Reading a nanobody interface, edit by edit

The target is the protein with UniProt accession P30636: MSKKLKPFEILEDSCASVCIWLNGEPTAISNRAENLWNKAKYRVATDGAVNEILKRKSFVEWPHIICGDFDSINKQIDTKNAKVVHLPDQDYTDLSKSVQWCLEQKTLTSWEFENIVVLGGLNGRFDHTMSTLSSLIRFVDSQTPVIVLDSRNLVLAVPTGDSNLDVNLEMTTKMCGIIPIVQKETIVSSIGLKYEMENLALEFGKLISTSNEVTTSQVFLKSSSSLIFSIELENWVYKLDSL

The starting nanobody, numbered sequentially along its chain, is: EVQLVESGGGLVQPGRSLTLSCAASGFTFSDYYYGWYRQAPGKQRELVAAIDENGWLQGDSVRGRFTISRDNAKNSIYLQMNSLRPEDTALYYCARYTFMFSALEGFDYWGQGTQVTVSS

Folding the sequences together gives this model.
């Protein structure tokens, strides 16, 4: 079954998204993240993110929801008019809990949205980055796509089977990676990459596809297991630094 | 001693074909993965194609024109180059990988190279 993936849709004005501001370091390029947050239909902040939002109160909208286990939020954080949601389960990460809660809102409330966008989770502590990737794989078959983004990266999971990935070439340097993070051999075929693959065996610890490059606005991937796809975003900081 | 010896290069006219060969010795051939790289004067090294036990990859500059293959019985890797163009002129290297990492990294041995020159 071919699946249509449109990860750059989150950057369009008409896309209805939930935006999750996750604990962690904000990106160095805040304009894209601030725009995504401000235009989001639902804004969800984890409890550790509230201080960063307060620091940026002149540039970013207040969250609709503040969620977490509240160990941090009980320490003098003014939630204002945001709804506070208690997510106490210590066996799951902040990302997994917040994504799951958002998905439940489609059935428990009248929330309507097409994507979940996560700001953060790709920097700071490296084990948190690995946990973010694990969460993307966990939700790969969700009817609502989960996309993680920072100033330099757009990252999503690609499911088993055939996928058609729409790429906005104007928003990317085109540099990409196809990472077989599931713990087994993953057979991949592709169309639309600089290094095209035909039944190539990828496996974490053996072969991963880094420093590949999208060559078309539609990339086809056939995969025997879920993959992480990462693509580098175009931004003015990169252009200044490349000199 | 690990050795990779390329052969089959030469001077050819545009539009013609060449087959490069790489003879491997000094190790168990079937335990490894292989690739062909090329480097033109003044240019960065470019991965042309690579192969494992199941499948292969190739760069877009040679897509549809070059085919990599391996023959485990002869301990050899081949690059069939069809429809050659002047921009294919380069020194071509065979490489062995213990692990296949990124297209630009992961090889542990390479040969001396064989020159391919495409000119009218």
């Amino acid at each position: 079954m071919s699946k249509k993936l449109k990860p750059f849709e989150i950057l369009e004005d008409s896309c209805a998204s939930v935006c999750i501001w996750l604990n962690g370091e904000p990106t160095a390029i805040s304009n894209r993240a601030e725009n995504l947050w401000n235009k989001a239909k639902y804004r969800v902040a984890t409890d550790g993110a509230v201080n960063e939002i307060l620091k940026r109160k002149s540039f970013v909208e207040w969250p609709h929801i503040i969620c977490g286990d509240f160990d941090s939020i009980n320490k003098q954080i003014d939630t204002k008019n945001a709804k506070v949601v208690h997510l106490p389960d210590q066996d799951y990460t902040d990302l997994s809990k917040s994504v799951q809660w958002c998905l439940e809102q489609k059935t428990l409330t009248s929330w309507e949205f097409e994507n979940i966008v996560v700001l953060g989770g790709l920097n700071g502590r490296f084990d948190h980055t690995m946990s973010t990737l694990s969460s993307l794989i966990r939700f790969v078959d969700s009817q609502t796509p989960v996309i993680v983004l920072d100033s330099r990266n757009l990252v999503l999971a690609v499911p088993t089977g055939d996928s058609n990935l729409d790429v906005n070439l104007e928003m990317t340097t085109k540099m990409c990676g196809i990472i077989p993070i599931v713990q087994k051999e993953t057979i991949v075929s592709s169309i639309g990459l600089k290094y095209e693959m035909e039944n190539l065996a990828l496996e974490f610890g053996k072969l991963i596809s880094t420093s590949n490059e999208v060559t078309t606005s539609q990339v086809f991937l056939k995969s025997s297991s879920s993959l992480i796809f990462s693509i580098e975003l175009e931004n003015w900081v990169y252009k200044l630094d490349s000199l | 001693e690990v050795q990779l010896v390329e052969s089959g290069g030469g001077l050819v006219q545009p539009g013609r074909s060449l087959t490069l060969s790489c003879a491997a010795s000094g190790f168990t051939f079937s335990d490894y993965y292989y690739g062909w790289y090329r480097q033109a004067p003044g240019k960065q090294r470019e991965l042309v194609a690579a192969i494992d036990e199941n499948g292969w990859l190739q760069g877009d500059s040679v897509r549809g024109r070059f085919t990599i293959s391996r023959d485990n019985a002869k301990n050899s890797i081949y690059l069939q180059m069809n429809s050659l163009r002047p921009e294919d002129t380069a020194l071509y290297y065979c490489a062995r990988y213990t692990f296949m990492f990124s297209a630009l990294e992961g090889f542990d041995y390479w040969g001396q190279g064989t020159q391919v020159t495409v000119s009218s």

All structures and outcomes here come from comparing computer predictions of the interface, and none is measured.

What do G59I and M100Y do to the starting design? In the binder, Gly59 of CDR2 grazes target Lys194 and Tyr195, while Met100 of CDR3 rests against target Leu207. The result is a far poorer predicted binder, and the start is kept. No reliable pose emerges, so contacts cannot show which edit is responsible.

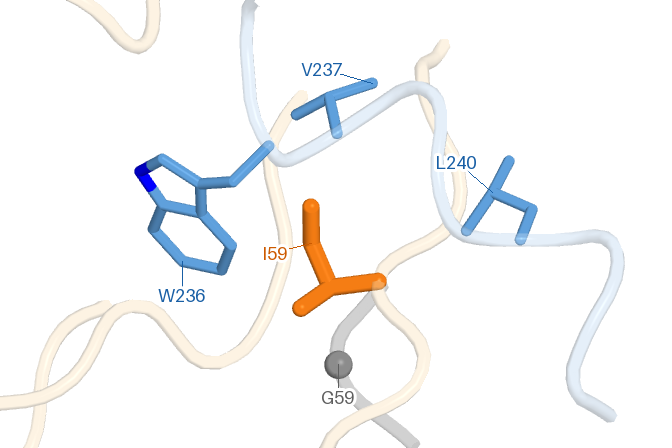
G59I near target Trp236, Val237 and Leu240, with the old binder overlaid on the new pose (old side chain gray, new one orange, target residues blue). In every panel, a dashed line is a polar contact in that particular model; the text goes by what most predictions agree on, which may be fewer bonds.

What follows from D52L with F99Q? Binder Asp52, in CDR2, lies against target Leu200 and hydrogen-bonds to the backbone of Ala201. Binder Phe99, in CDR3, brushes target Gly205 and Lys206. This pair makes a poorer predicted binder and is dropped. Its placement is uncertain, leaving the cause open.

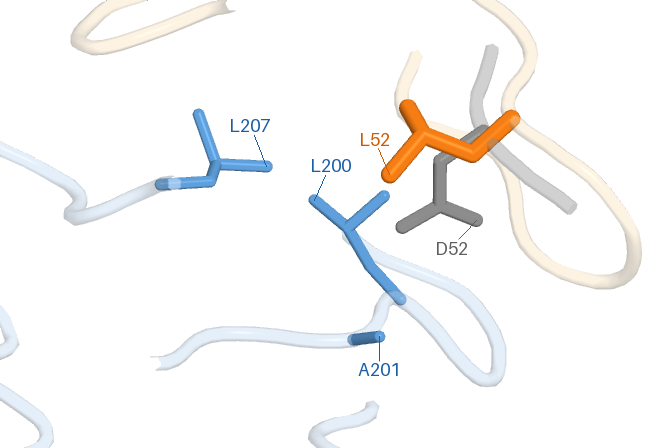
D52L with target Leu200, Ala201 and Leu207.

How does the binder respond when two CDR2 glycines gain side chains, through G55I and G59Y? Gly55 shares a backbone hydrogen bond with target Asn199, and Gly59 lightly touches target Lys194 and Tyr195. Predicted binding is far poorer, so the start stays. There is no dependable pose to inspect, but either larger residue might crowd the interface or strain the backbone.

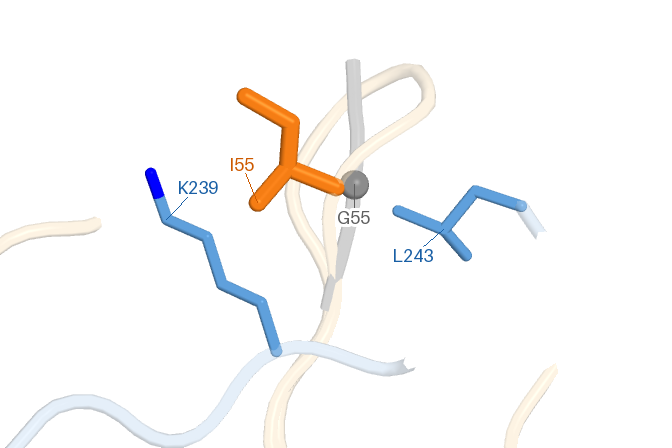
G55I near target Lys239 and Leu243, with the old binder overlaid on the new pose.

What about G59V with F101T? Binder Gly59 offers target Lys194 and Tyr195 no side chain, and Phe101 in CDR3 only skims target Leu207 and Ile208. This is a better predicted binder and becomes the best design so far. Val59 now packs against Lys194 and Tyr195, while Thr101 grazes target Lys206 and Leu207. The backbone bond from binder Gly55 to target Asn199 is lost. A compact hydrophobic group plausibly suits the lysine's carbon chain and the tyrosine ring, though the two edits cannot be credited separately.

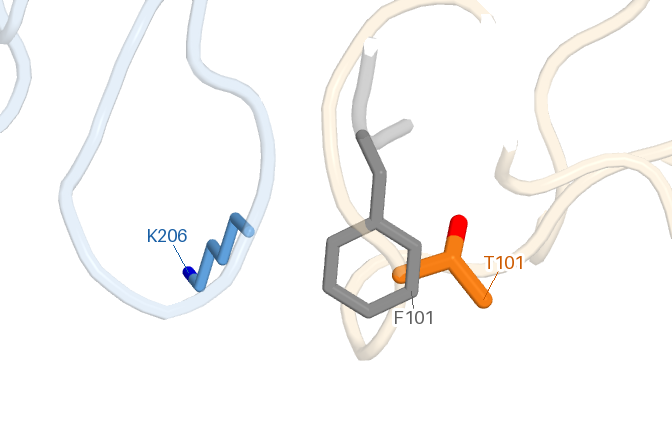
F101T near target Lys206, with the old binder overlaid on the new pose.

What happens with L57F, where the binder's CDR2 leucine nestles against target Tyr195, Met197 and Leu200? A far poorer predicted binder results, and leucine is retained. The design cannot be placed with confidence. Since phenylalanine is also hydrophobic, its particular fit in these surroundings may be the problem.

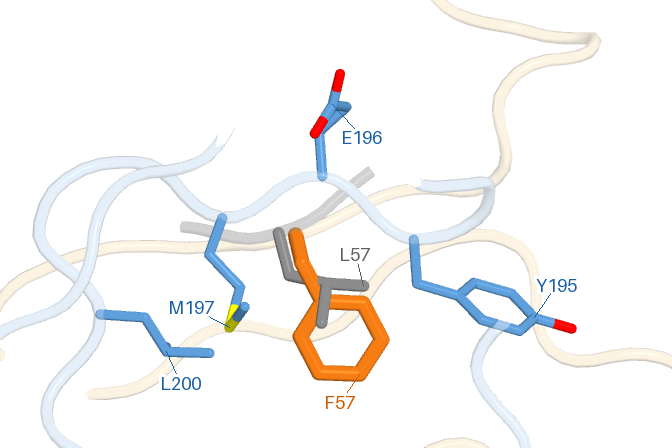
L57F with target Tyr195, Glu196, Met197 and Leu200.

How does a more polar CDR3 fare, with F99D and M100T? In the best design so far, Phe99 leans on target Lys206 and Met100 just reaches target Gly205. The design is a far poorer predicted binder and is set aside. It has no trustworthy pose. Losing two large nonpolar side chains could matter, as could the added charge.

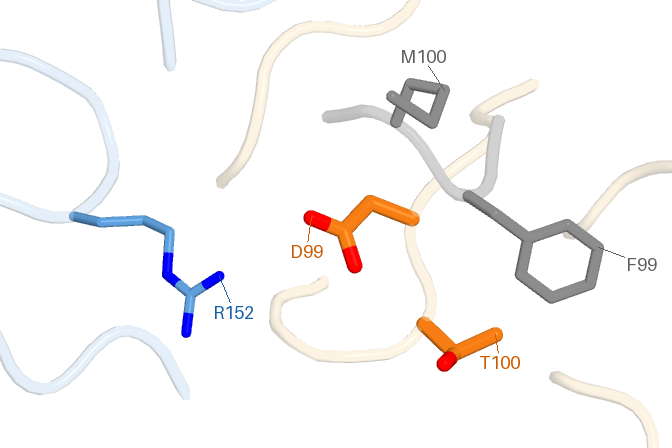
F99D and M100T near target Arg152, with the old binder overlaid on the new pose.

What if L57N puts an amide where binder Leu57 meets target Tyr195, Met197 and Leu200? This gives a far poorer predicted binder, so Leu57 stays. The new contacts are uncertain, but a small polar group is probably a poor partner for this hydrophobic patch.

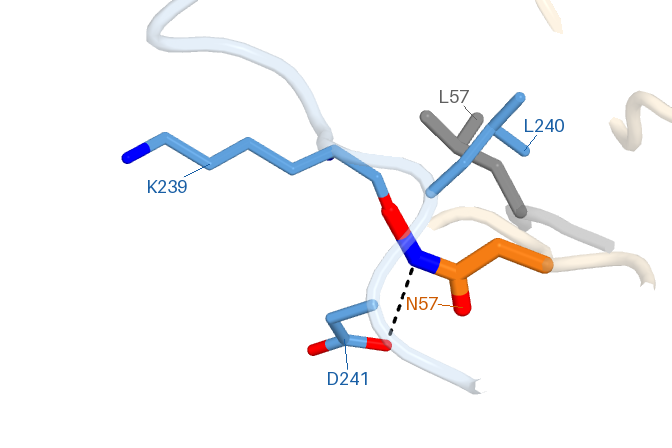
L57N near target Lys239, Leu240 and Asp241, with the old binder overlaid on the new pose.

What does V59Y do alone, replacing the binder valine that sits against target Lys194 and Tyr195? Predicted binding becomes far poorer, and valine is kept. No pose is reliable enough to explain why. Still, every design with isoleucine or tyrosine here has fared badly, which suggests limited room.

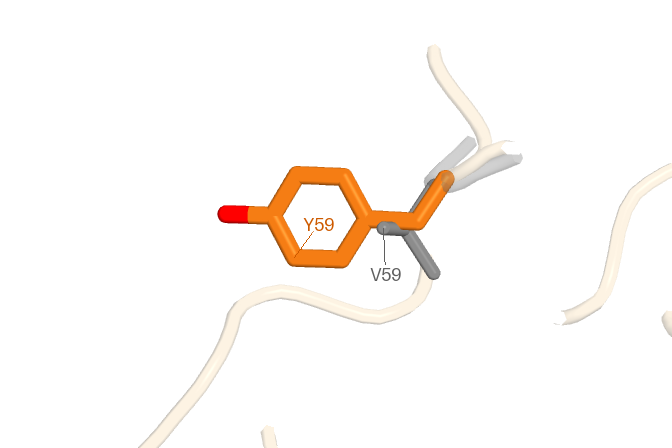
V59Y, with the old binder overlaid on the new pose and no target residue near enough to draw.

What comes of two valines in CDR2, D52V and N54V? Binder Asp52 contacts target Leu200 and bonds to the Ala201 backbone, while binder Asn54 hardly reaches target Asn199. Together they yield a better predicted binder, and both are carried forward. Val52 keeps the Leu200 contact but gives up the hydrogen bond. Val54 settles against Ala201 and bonds to it backbone to backbone, while binder Leu57 loses its packing with target Tyr195. Nonpolar side chains may suit this leucine and alanine surface, although neither edit is tested alone.

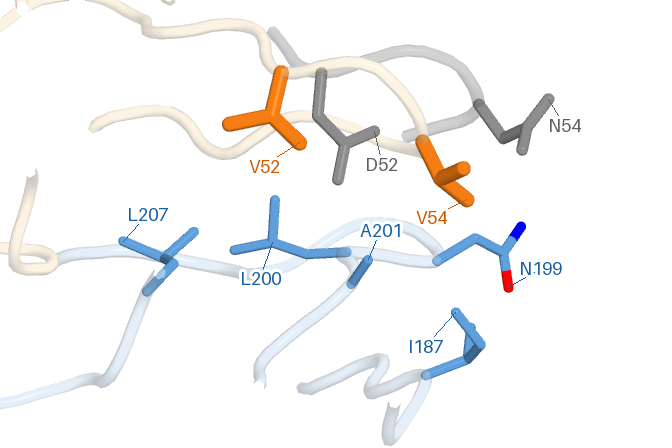
D52V and N54V with target Ile187, Asn199, Leu200, Ala201 and Leu207.

What is the effect of F99Y, which adds a hydroxyl to the CDR3 ring lying against target Lys206? The design is a poorer predicted binder, so phenylalanine remains. Tyr99 merely brushes target Gly205, although binder Arg63 gains contact with target Ile191. The hydroxyl may shift the ring away from the lysine's carbon chain.

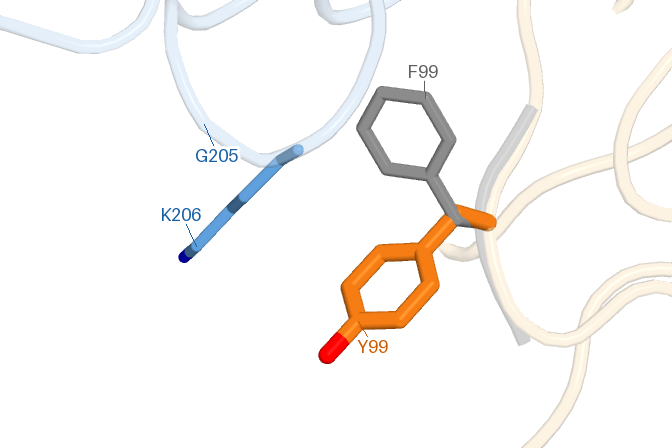
F99Y with target Gly205 and Lys206.

How does Q58N turn out, shortening a CDR2 residue whose backbone hydrogen-bonds to that of target Glu196? It makes a poorer predicted binder and is not kept. The backbone bond survives, and contacts even appear elsewhere: binder Leu57 and Arg63 meet target Tyr195 and Ile191 respectively, and binder Thr101 forms a backbone bond with target Thr210. These contacts do not explain the decline.

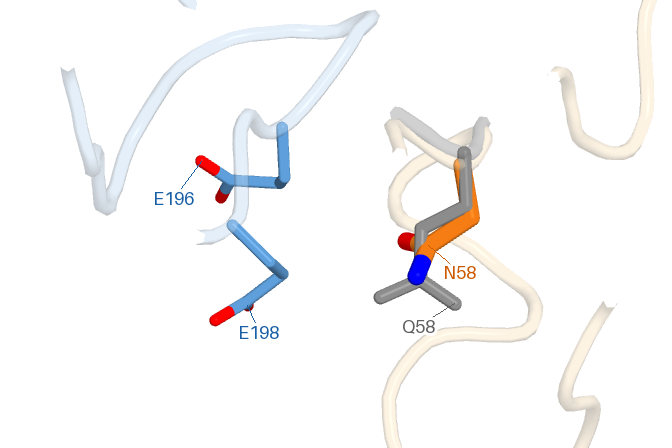
Q58N with target Glu196 and Glu198.

And Q58H, which replaces that same glutamine opposite target Glu196 with histidine? Here the answer is a better predicted binder, now the best design so far. His58 preserves the backbone bond, lies against target Glu196 and Glu198, and adds a hydrogen bond to Glu198. Its ring probably helps by offering both a flat surface and a hydrogen-bond donor to this acidic pair.

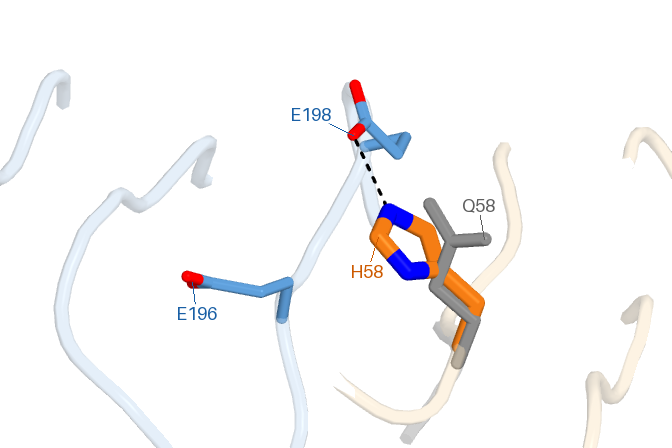
Q58H with target Glu196 and Glu198.

What does T101M change in CDR3, where threonine only skims target Lys206, Leu207 and Ile208? Predicted binding is about the same, and Thr101 stays. Methionine grazes those residues and target Thr210 without packing firmly, so its extra length seems to find little to hold.

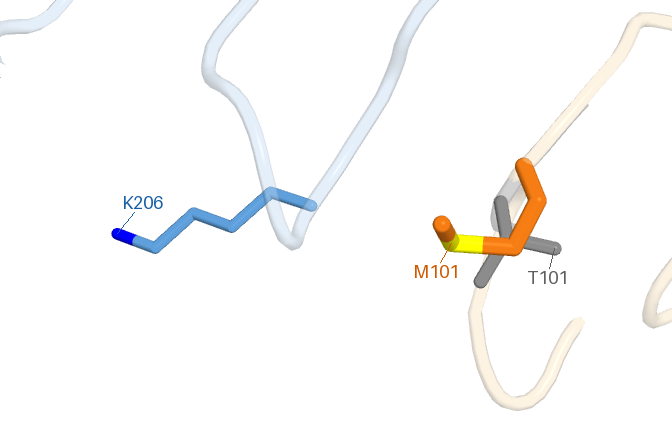
T101M with target Lys206.

What happens when V54M and L57W enlarge two CDR2 side chains? Binder Val54 touches target Ala201 and shares a backbone bond with it, while binder Leu57 rests on target Leu200. The design is a comparable predicted binder, and neither edit is adopted. Met54 keeps both interactions, and Trp57 spans target Met197, Leu200 and Leu207. Binder Asp60 and Leu104 gain contact with target Glu196 and Met197 respectively, and the backbone of binder Ser102 bonds to target Thr210. Added contacts evidently need not improve a prediction. Tryptophan's acceptance here also suggests that size alone does not explain L57F, though the neighboring residues now differ.

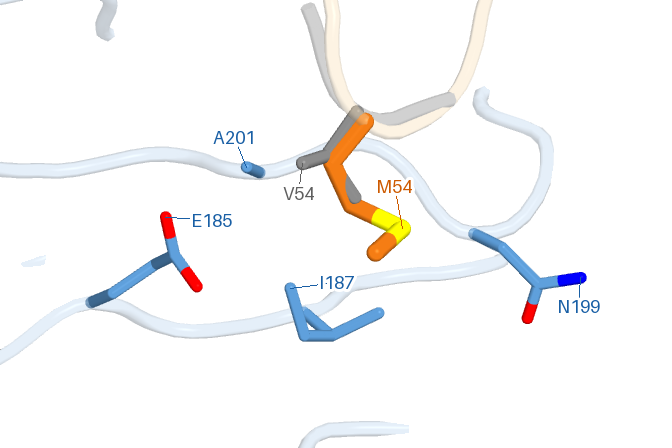
V54M with target Glu185, Ile187, Asn199 and Ala201.

The best design overall carries D52V, N54V, Q58H, G59V and F101T. It is a far better predicted binder than the start, with a confidently modelled interface: EVQLVESGGGLVQPGRSLTLSCAASGFTFSDYYYGWYRQAPGKQRELVAAIVEVGWLHVDSVRGRFTISRDNAKNSIYLQMNSLRPEDTALYYCARYTFMTSALEGFDYWGQGTQVTVSS

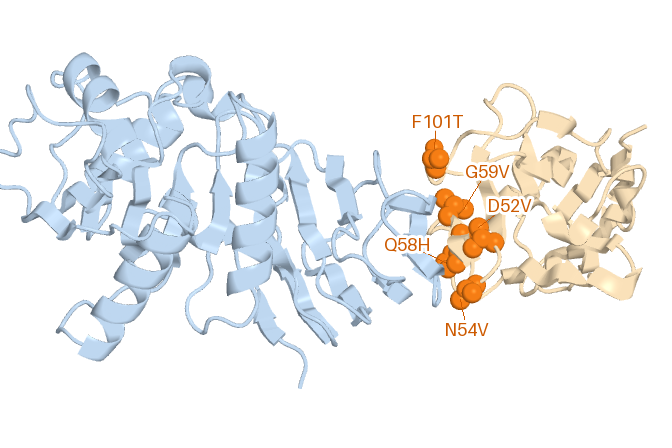
The whole final complex, with the target pale blue, the binder pale orange and side chains that differ from the start as orange spheres.

For this target, the predictions favor a binder whose CDR2 and adjoining framework run along the stretch from Lys194 to Ala201. Binder Val54, Trp56, His58 and Asp60 make backbone hydrogen bonds with target Ala201, Glu198, Glu196 and Lys194 respectively. From the binder's framework, Leu47 rests on target Tyr195 and Arg63 forms a salt bridge with target Glu196. In CDR3, Met100 covers target Leu207.

The favored binder side chains are compact and nonpolar at 52, 54 and 59, with histidine at 58 facing the glutamates, leucine at 57 and phenylalanine at 99. Methionine at 54 and tryptophan at 57 are tolerated as a pair, and 101 accepts threonine or methionine. The predictions argue against phenylalanine or asparagine at 57, asparagine at 58, and tyrosine at 59 or 99. They also caution against leucine at 52, isoleucine at 55 or 59, glutamine or aspartate at 99, and replacing Met100, although those edits appear only in pairs.